Client: A phenylalanine ends the chain of my target, a DUF302 domain-containing protein from Alphaproteobacteria, and an 88-residue minibinder is modelled around it.

The target sequence is: MNPLFATIVATAMLGMAFTITPGRAAGDDVMTVETDAAFADVATGVENAIVNRGYAIDYHGFIGDMLKRTASDVEAGKALYKDAEFFTFCSAVVSRKVMEADIGDIAYCPYVVFVYEAEANPGTVVVGHRLLPAGGERDQVNVLLGEIVTSAAEGF

The starting binder is: NSSYRRMFLERTEKLLKKAIKRFKEAGLPEAVEYKRVQLAAVQAALAGEGEEAAEAEAKEKELMKRLRKFLKKRPEKLELFRRIKAQL

Predicted starting complex, target first:
């Protein structure tokens, strides 16, 4: 485990990682945690961690099901995910504080938490979020999202 | 990175201390044990003790797996654990 990526809350499988994917243009900064908890328990854990903080989920996307349903329409050869979902939300308190500090930070709303189990790596569930740019009130958002992700990775 | 990482670790330390207190009050020592290892790992990371932090993180992973199995067999304790988590 690399100390530079370590966050204790993210120690379920991986520390906090800034992963740069070669050849990718956007979304280079993500925080993820790997867990051997069941996918359904992790996904429920994301929902609970958002709702228990008093936030409303704006959209619950079933991207894995959508990809399976449309595979023949786009001549997809390989299944990508056994399961994949994402959750979007805003926080009236946190999001407003961020936008008051920098009016352009509306660009980072809504916040997104994703969960997947890759077909190529069964038994390993990944839960994560996109990191907002460092600085100002955005740091508090990244802390909130990290708390949600690490809570969900526990699988309770 | 370093600006939000320290903030995250400091907040996590506070939440873990609160969790330990609440799990002690609820009589759930298996959760207390798990949260104490998490706390030790966070404190080692804040102190810049990378080897100690890595050791605690490995123990944390093991205890999380044990706690998950323990609670899965005991629905009343699982519900208690979830209620306390929701209040943190």
């Amino acid at each position: 485990m690399n100390p530079l990526f370590a966050t204790i809350v993210a120690t379920a499988m991986l520390g906090m990682a800034f992963t740069i994917t070669p050849g990718r243009a956007a979304g280079d900064d993500v925080m993820t945690v790997e867990t051997d908890a069941a996918f359904a328990d992790v996904a429920t854990g994301v929902e609970n961690a958002i709702v228990n903080r008093g936030y409303a989920i704006d959209y619950h996307g079933f991207i894995g099901d959508m990809l399976k349903r449309t595979a023949s329409d786009v001549e997809a050869g390989k299944a990508l995910y056994k399961d994949a979902e994402f959750f979007t939300f805003c926080s009236a308190v946190v999001s407003r504080k961020v936008m008051e500090a920098d009016i352009g930070d509306i660009a980072y709303c809504p916040y997104v938490v994703f969960v997947y189990e890759a077909e190529a790596n069964p038994g390993t569930v990944v839960v994560g979020h996109r990191l907002l740019p460092a600085g100002g009130e955005r740091d508090q958002v990244n802390v909130l999202l990290g708390e949600i992700v690490t809570s969900a990775a526990e699988g309770f | 990175n370093s600006s939000y990482r320290r903030m995250f670790l400091e907040r996590t330390e506070k939440l873990l201390k609160k969790a330990i207190k609440r799990f002690k009050e609820a009589g759930l020592p298996e959760a207390v044990e798990y949260k104490r290892v998490q706390l030790a790992a966070v404190q080692a990371a804040l102190a810049g003790e990378g080897e100690e932090a890595a050791e605690a993180e490995a123990k944390e992973k093991e205890l999380m797996k044990r706690l998950r199995k323990f609670l899965k067999k005991r629905p009343e304790k699982l519900e208690l654990f979830r209620r306390i988590k929701a209040q943190l």

Consultant: That residue is Phe156. The binder's third and fourth helices surround it, while the first lies against target Val143 and Glu147. All structures and binding effects here are computed predictions, not laboratory measurements.

Client: With the start as our working design, what does K35Y do in the second helix?

Consultant: It is predicted to be neutral. Tyrosine trades lysine's salt bridge to target Glu154 for a hydrogen bond and packing, apparently an even exchange. It is not kept.

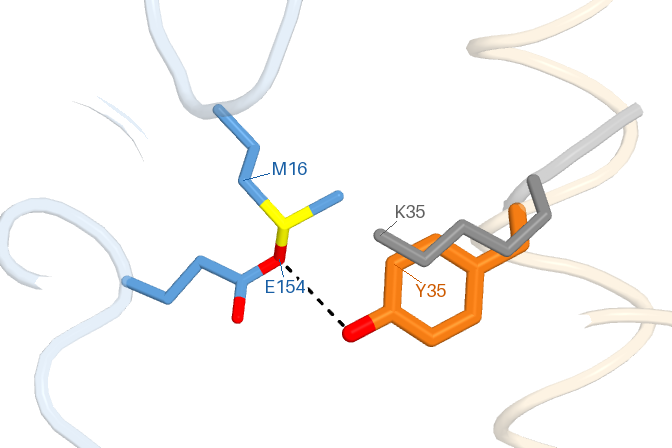
K35Y, with the old side chain gray, the new one orange, and target Met16 and Glu154 blue. These views use one predicted model apiece and draw its polar contacts as dashes; the text counts only contacts that most of the models share.

Client: And R5Y+K61S+K65V+K85T?

Consultant: Predicted affinity is far lower. The substitutions remove salt bridges from binder Lys65 to target Asp36 and binder Lys85 to target Glu154. That may matter, but no reliable bound arrangement emerges, and no single substitution can be blamed.

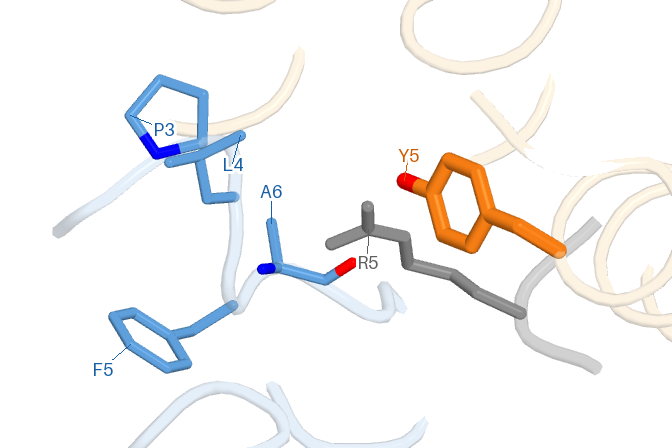
R5Y overlaid on the earlier pose, near target Phe5 and Ala6.

Client: What about F8V in the first helix?

Consultant: Computed binding goes down. Binder Phe8 rests against target Thr7, Val143, Gly146 and Glu147, whereas valine only grazes Met13 and Val143. It seems too short to cover the patch.

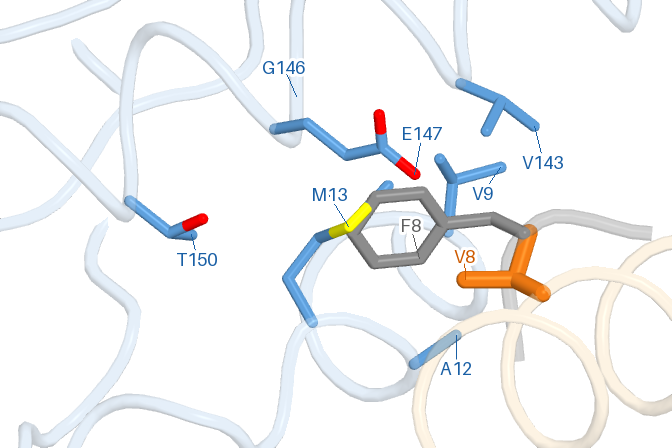
F8V beside target Val143, Gly146 and Glu147.

Client: How does F8P fare?

Consultant: It is predicted to impair binding. Of those target partners, proline keeps only Val143, and the binder sits differently. Proline may also distort the helix.

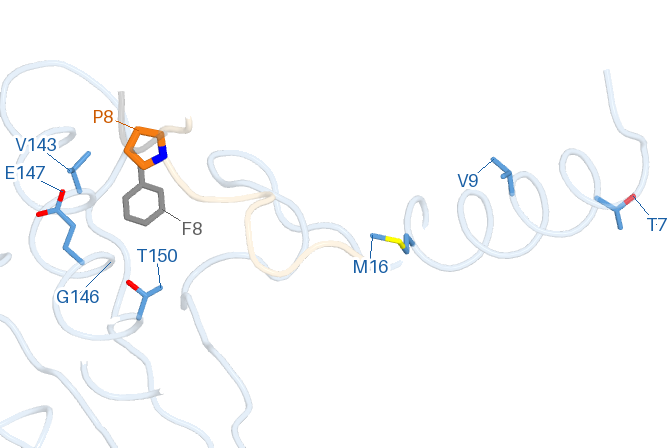
F8P with target Thr7, Val143 and Glu147.

Client: What happens with R68E in the third helix?

Consultant: Predicted affinity is about unchanged. The charge reversal loses a salt bridge to target Asp36 and a hydrogen bond to Glu154's backbone, but still touches Phe156. New packing elsewhere, on target Met16 and Phe156, may compensate. The working design stays the same.

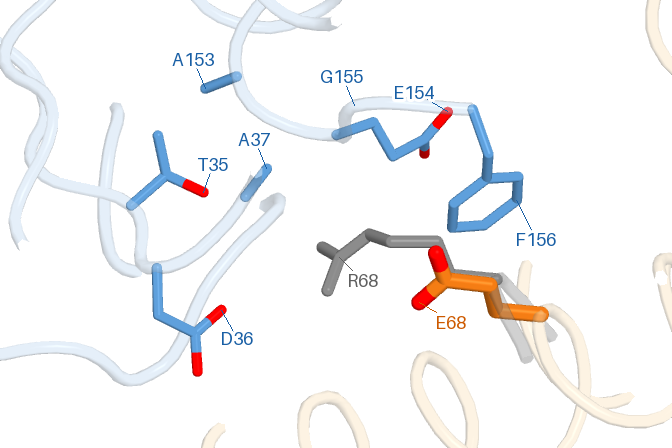
R68E near target Asp36, Glu154 and Phe156.

Client: And M7W in the first helix?

Consultant: It is computed to be unfavorable. Tryptophan meets the same target residues as methionine, Asp139, Gln140 and Val143, so its own contacts do not explain this. Its bulk may displace neighbors, since binder Ser3 loses target Asp139 and binder Tyr4 loses target Leu131.

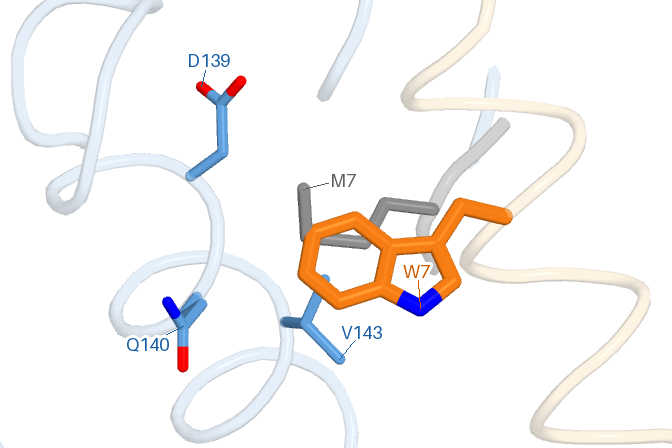
M7W with target Asp139, Gln140 and Val143.

Client: What comes of Y4L+F8P+K35M?

Consultant: Predicted affinity is lower. None of the new side chains holds a steady contact, whereas the old ones reach target Leu131, Val143 and Glu154, among others. F8P is already deleterious alone in the predictions, leaving the others' share unclear.

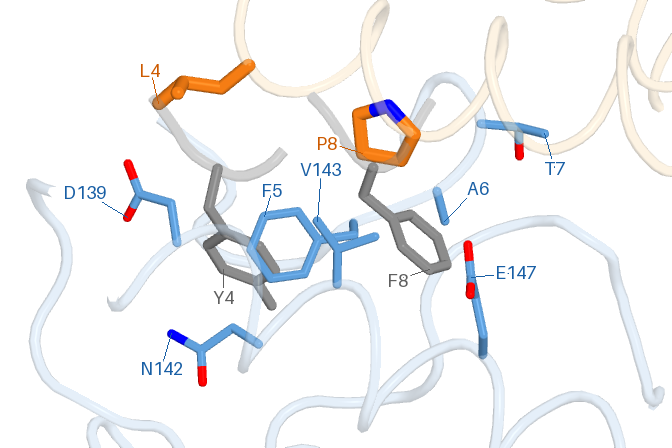
F8P+Y4L near target Asn142, Val143 and Glu147.

Client: How about F8N?

Consultant: Computed binding goes down sharply. Asparagine retains only target Val143, and a small polar amide is probably a poor replacement for a broad nonpolar ring.

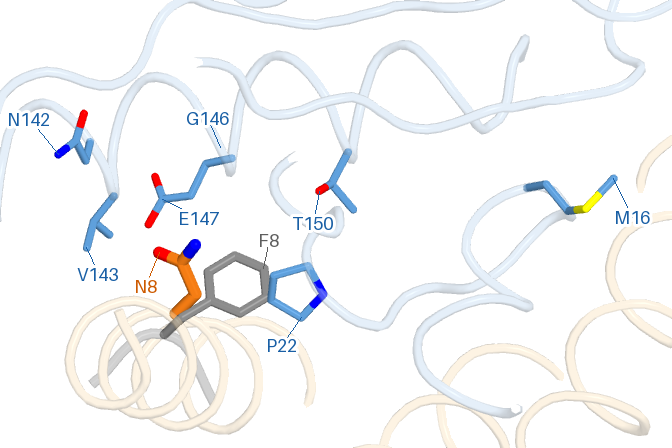
F8N beside target Val143, Gly146 and Glu147.

Client: And F8D?

Consultant: It is predicted to be strongly deleterious. Aspartate hardly reaches target Val143. Besides giving up the ring's packing, it may be repelled by target Glu147.

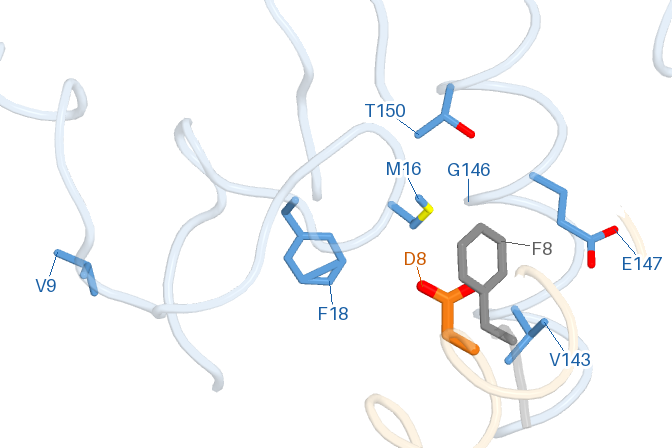
F8D with target Val143, Gly146 and Glu147.

Client: What does A45L do in the second helix?

Consultant: It is computed to be neutral. Neither side chain steadily touches the target, which plausibly explains the indifference. The start remains the working design.

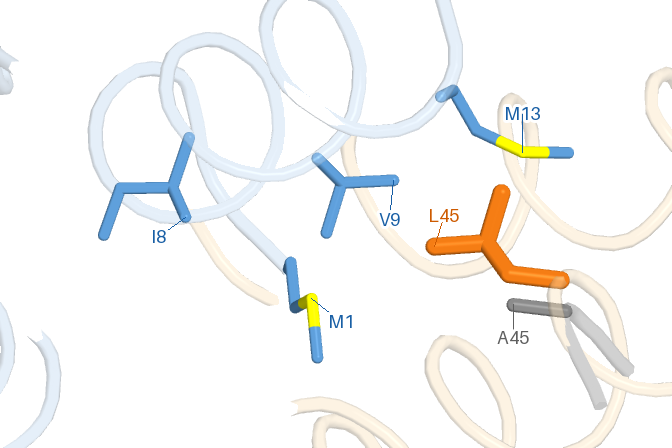
A45L with target Ile8, Val9 and Met13.

Client: What about the step Y4L+E57L+R68M?

Consultant: It is predicted to impair binding greatly, and the binder adopts another pose. Binder Leu4 loses target Leu131 and Val143, binder Leu57 moves from target Ile8 to Leu14 and Phe18, and binder Met68 lacks the salt bridge to target Asp36. Their effects cannot be separated.

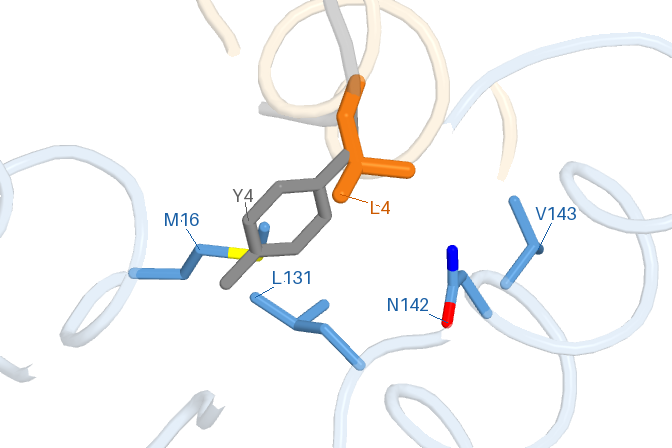
Y4L near target Met16 and Asn142, with the old binder overlaid on the new pose.

Client: And S2N+S3A+F8N?

Consultant: Predicted affinity is much lower. In the binder's opening loop, Ala3 cannot make serine's hydrogen bond to target Asp139, and binder Asn8 again touches only target Val143. Given its result alone, F8N could account for the drop.

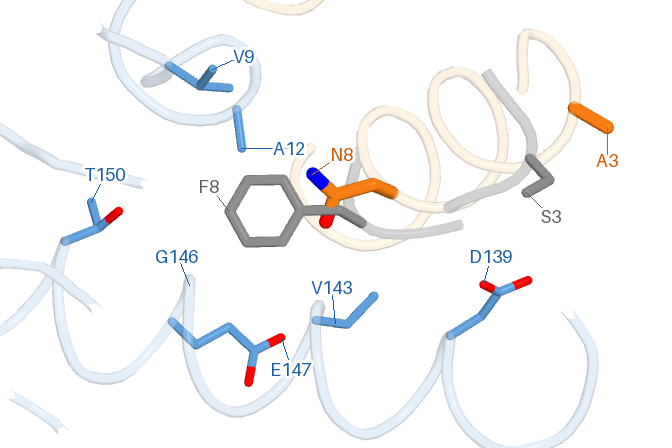
F8N+S3A with target Asp139, Val143 and Glu147.

Client: How does F81R fare in the fourth helix?

Consultant: It is computed to be highly unfavorable. Arginine still lies against target Phe156 and adds a hydrogen bond to its backbone, but binder Leu78 and Arg82 lose hold of that residue. A charge may be poorly tolerated in this largely nonpolar pocket.

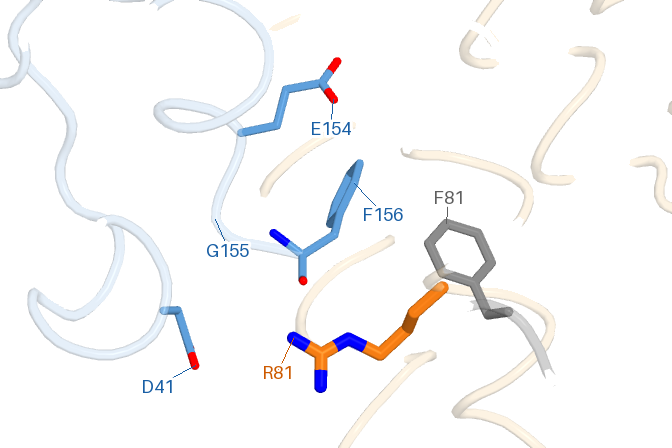
F81R beside target Glu154 and Phe156.

Client: What about Y4F+F8D+E60A?

Consultant: Computed binding goes far down. Binder Phe4 loses target Leu131 and Asn142, binder Asp8 only brushes target Val143, and binder Ala60 gives up a marginal touch on target Ile8. F8D may be explanation enough. Nothing is carried forward.

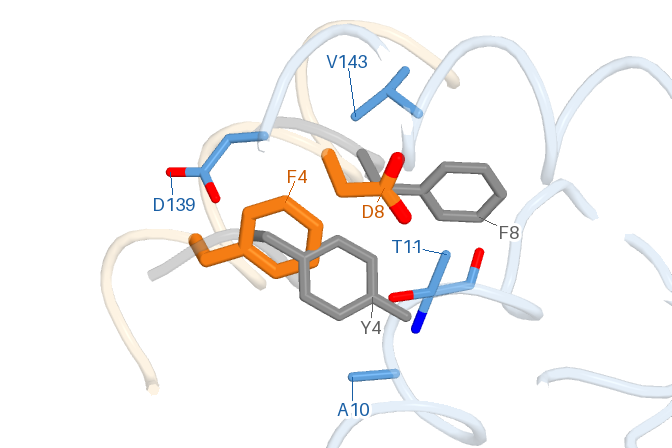
Y4F+F8D near target Asp139 and Val143, with the old binder overlaid on the new pose.

Client: And Y4W in the first helix?

Consultant: It is predicted to improve binding, and it enters the working design. Tryptophan keeps target Leu131 and Asn142 while exchanging Val143 for Asp139. Its larger ring probably covers this surface more fully.

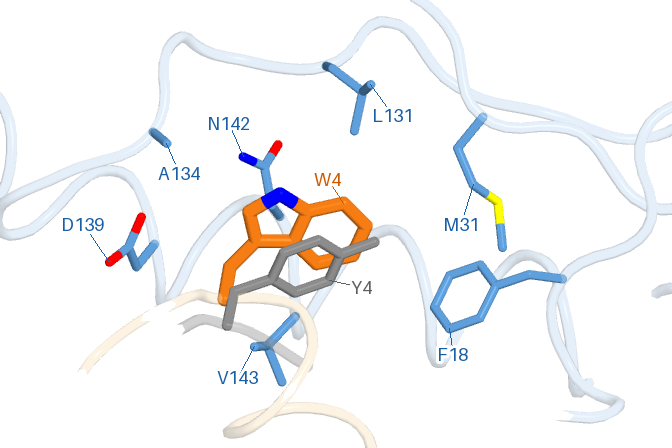
Y4W with target Leu131, Asp139 and Asn142.

Client: What does R82I do in the fourth helix?

Consultant: Computed binding holds level with the Y4W design, so it is not adopted. Arginine packs against target Phe156 and hydrogen-bonds to its backbone, while isoleucine scarcely reaches it. Those contacts appear dispensable.

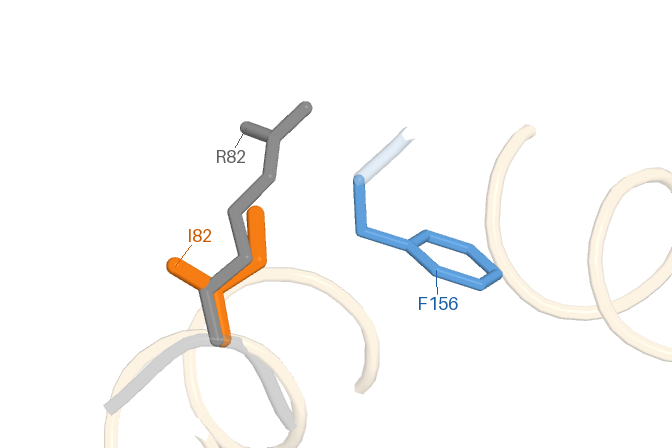
R82I beside target Phe156.

Client: How about S2P+K35Y+E60A+M64R?

Consultant: Predicted affinity is higher, and all four join the working design. In the third helix, binder Arg64 settles against target Glu154 and Phe156, which methionine only skims in the Y4W design. Binder Tyr35 replaces the salt bridge to Glu154 with a hydrogen bond and packing, while binder Pro2 and Ala60 make no lasting contact. Arg64 is a plausible contributor, since K35Y alone is predicted to be neutral on the starting design, but no step isolates it.

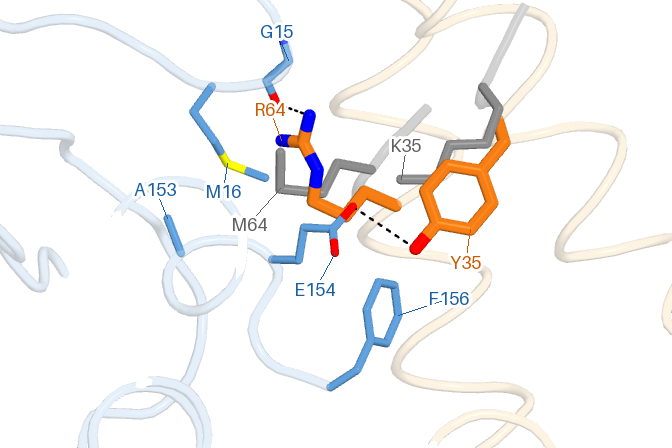
M64R+K35Y near target Ala153, Glu154 and Phe156.

Client: And M7L+A56L+F81V?

Consultant: Computed binding goes up, and all three are kept. Binder Leu7 retains target Val143, binder Val81 retains target Phe156, and position 56 has no steady contact before or after, so their own contacts do not explain the gain. A shifted fit might: binder Leu15 now meets target Glu147, and binder Leu78 and Lys85 gain contacts with target Phe156.

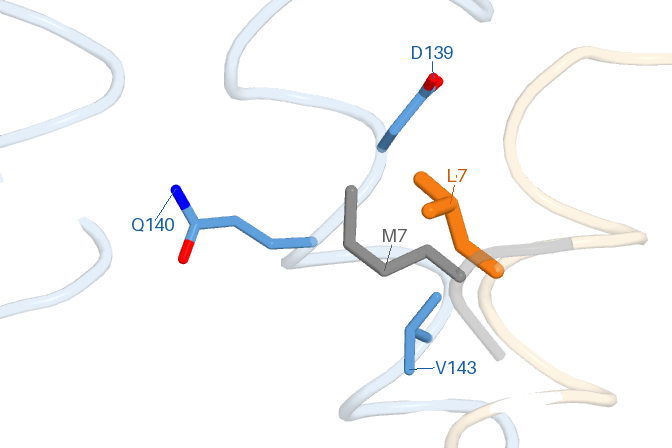
M7L with target Asp139, Gln140 and Val143.

Client: Which design is best overall?

Consultant: This last one, Y4W+S2P+K35Y+E60A+M64R+M7L+A56L+F81V. Its predicted affinity is far higher than the start's, and its interface is modelled with confidence.

Its sequence is: NPSWRRLFLERTEKLLKKAIKRFKEAGLPEAVEYYRVQLAAVQAALAGEGEEAAELEAKAKELRKRLRKFLKKRPEKLELVRRIKAQL

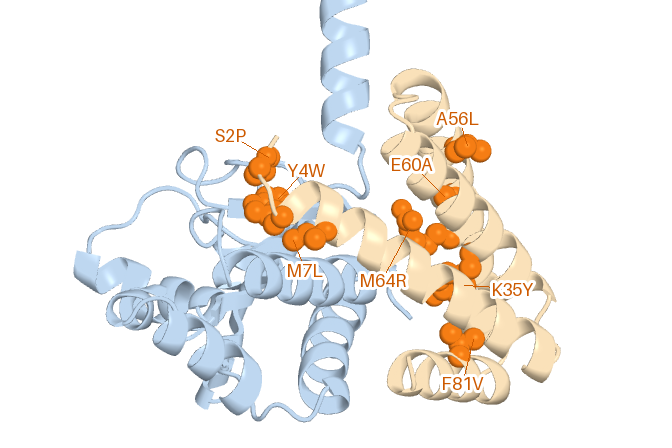
The whole final complex, with the target pale blue, the binder pale orange, and side chains that differ from the start as orange spheres.

Client: So what does this target want from a binder?

Consultant: The predictions favor two large aromatics on the binder's first helix. Trp4 covers target Leu131, Asp139 and Asn142, and Phe8 covers target Phe18, Val143, Gly146 and Glu147. Beside them, binder Ser3 hydrogen-bonds to target Asp139, and binder Arg11 pairs with target Glu147.

They also favor a nonpolar pocket for target Phe156, built from binder Leu67, Leu71, Leu78 and Val81. Around it belong hydrogen-bond donors and positive charges: binder Tyr34, Tyr35, Arg64 and Lys85 meet target Glu154, while binder Lys65 and Arg68 pair with target Asp36, although Arg68 appears replaceable.

They disfavor small, polar or helix-breaking residues at binder position 8, tryptophan at 7 and arginine at 81. Added bulk is predicted to be beneficial at position 4 yet deleterious a turn away at 7, so each side chain has to suit its own patch of the target.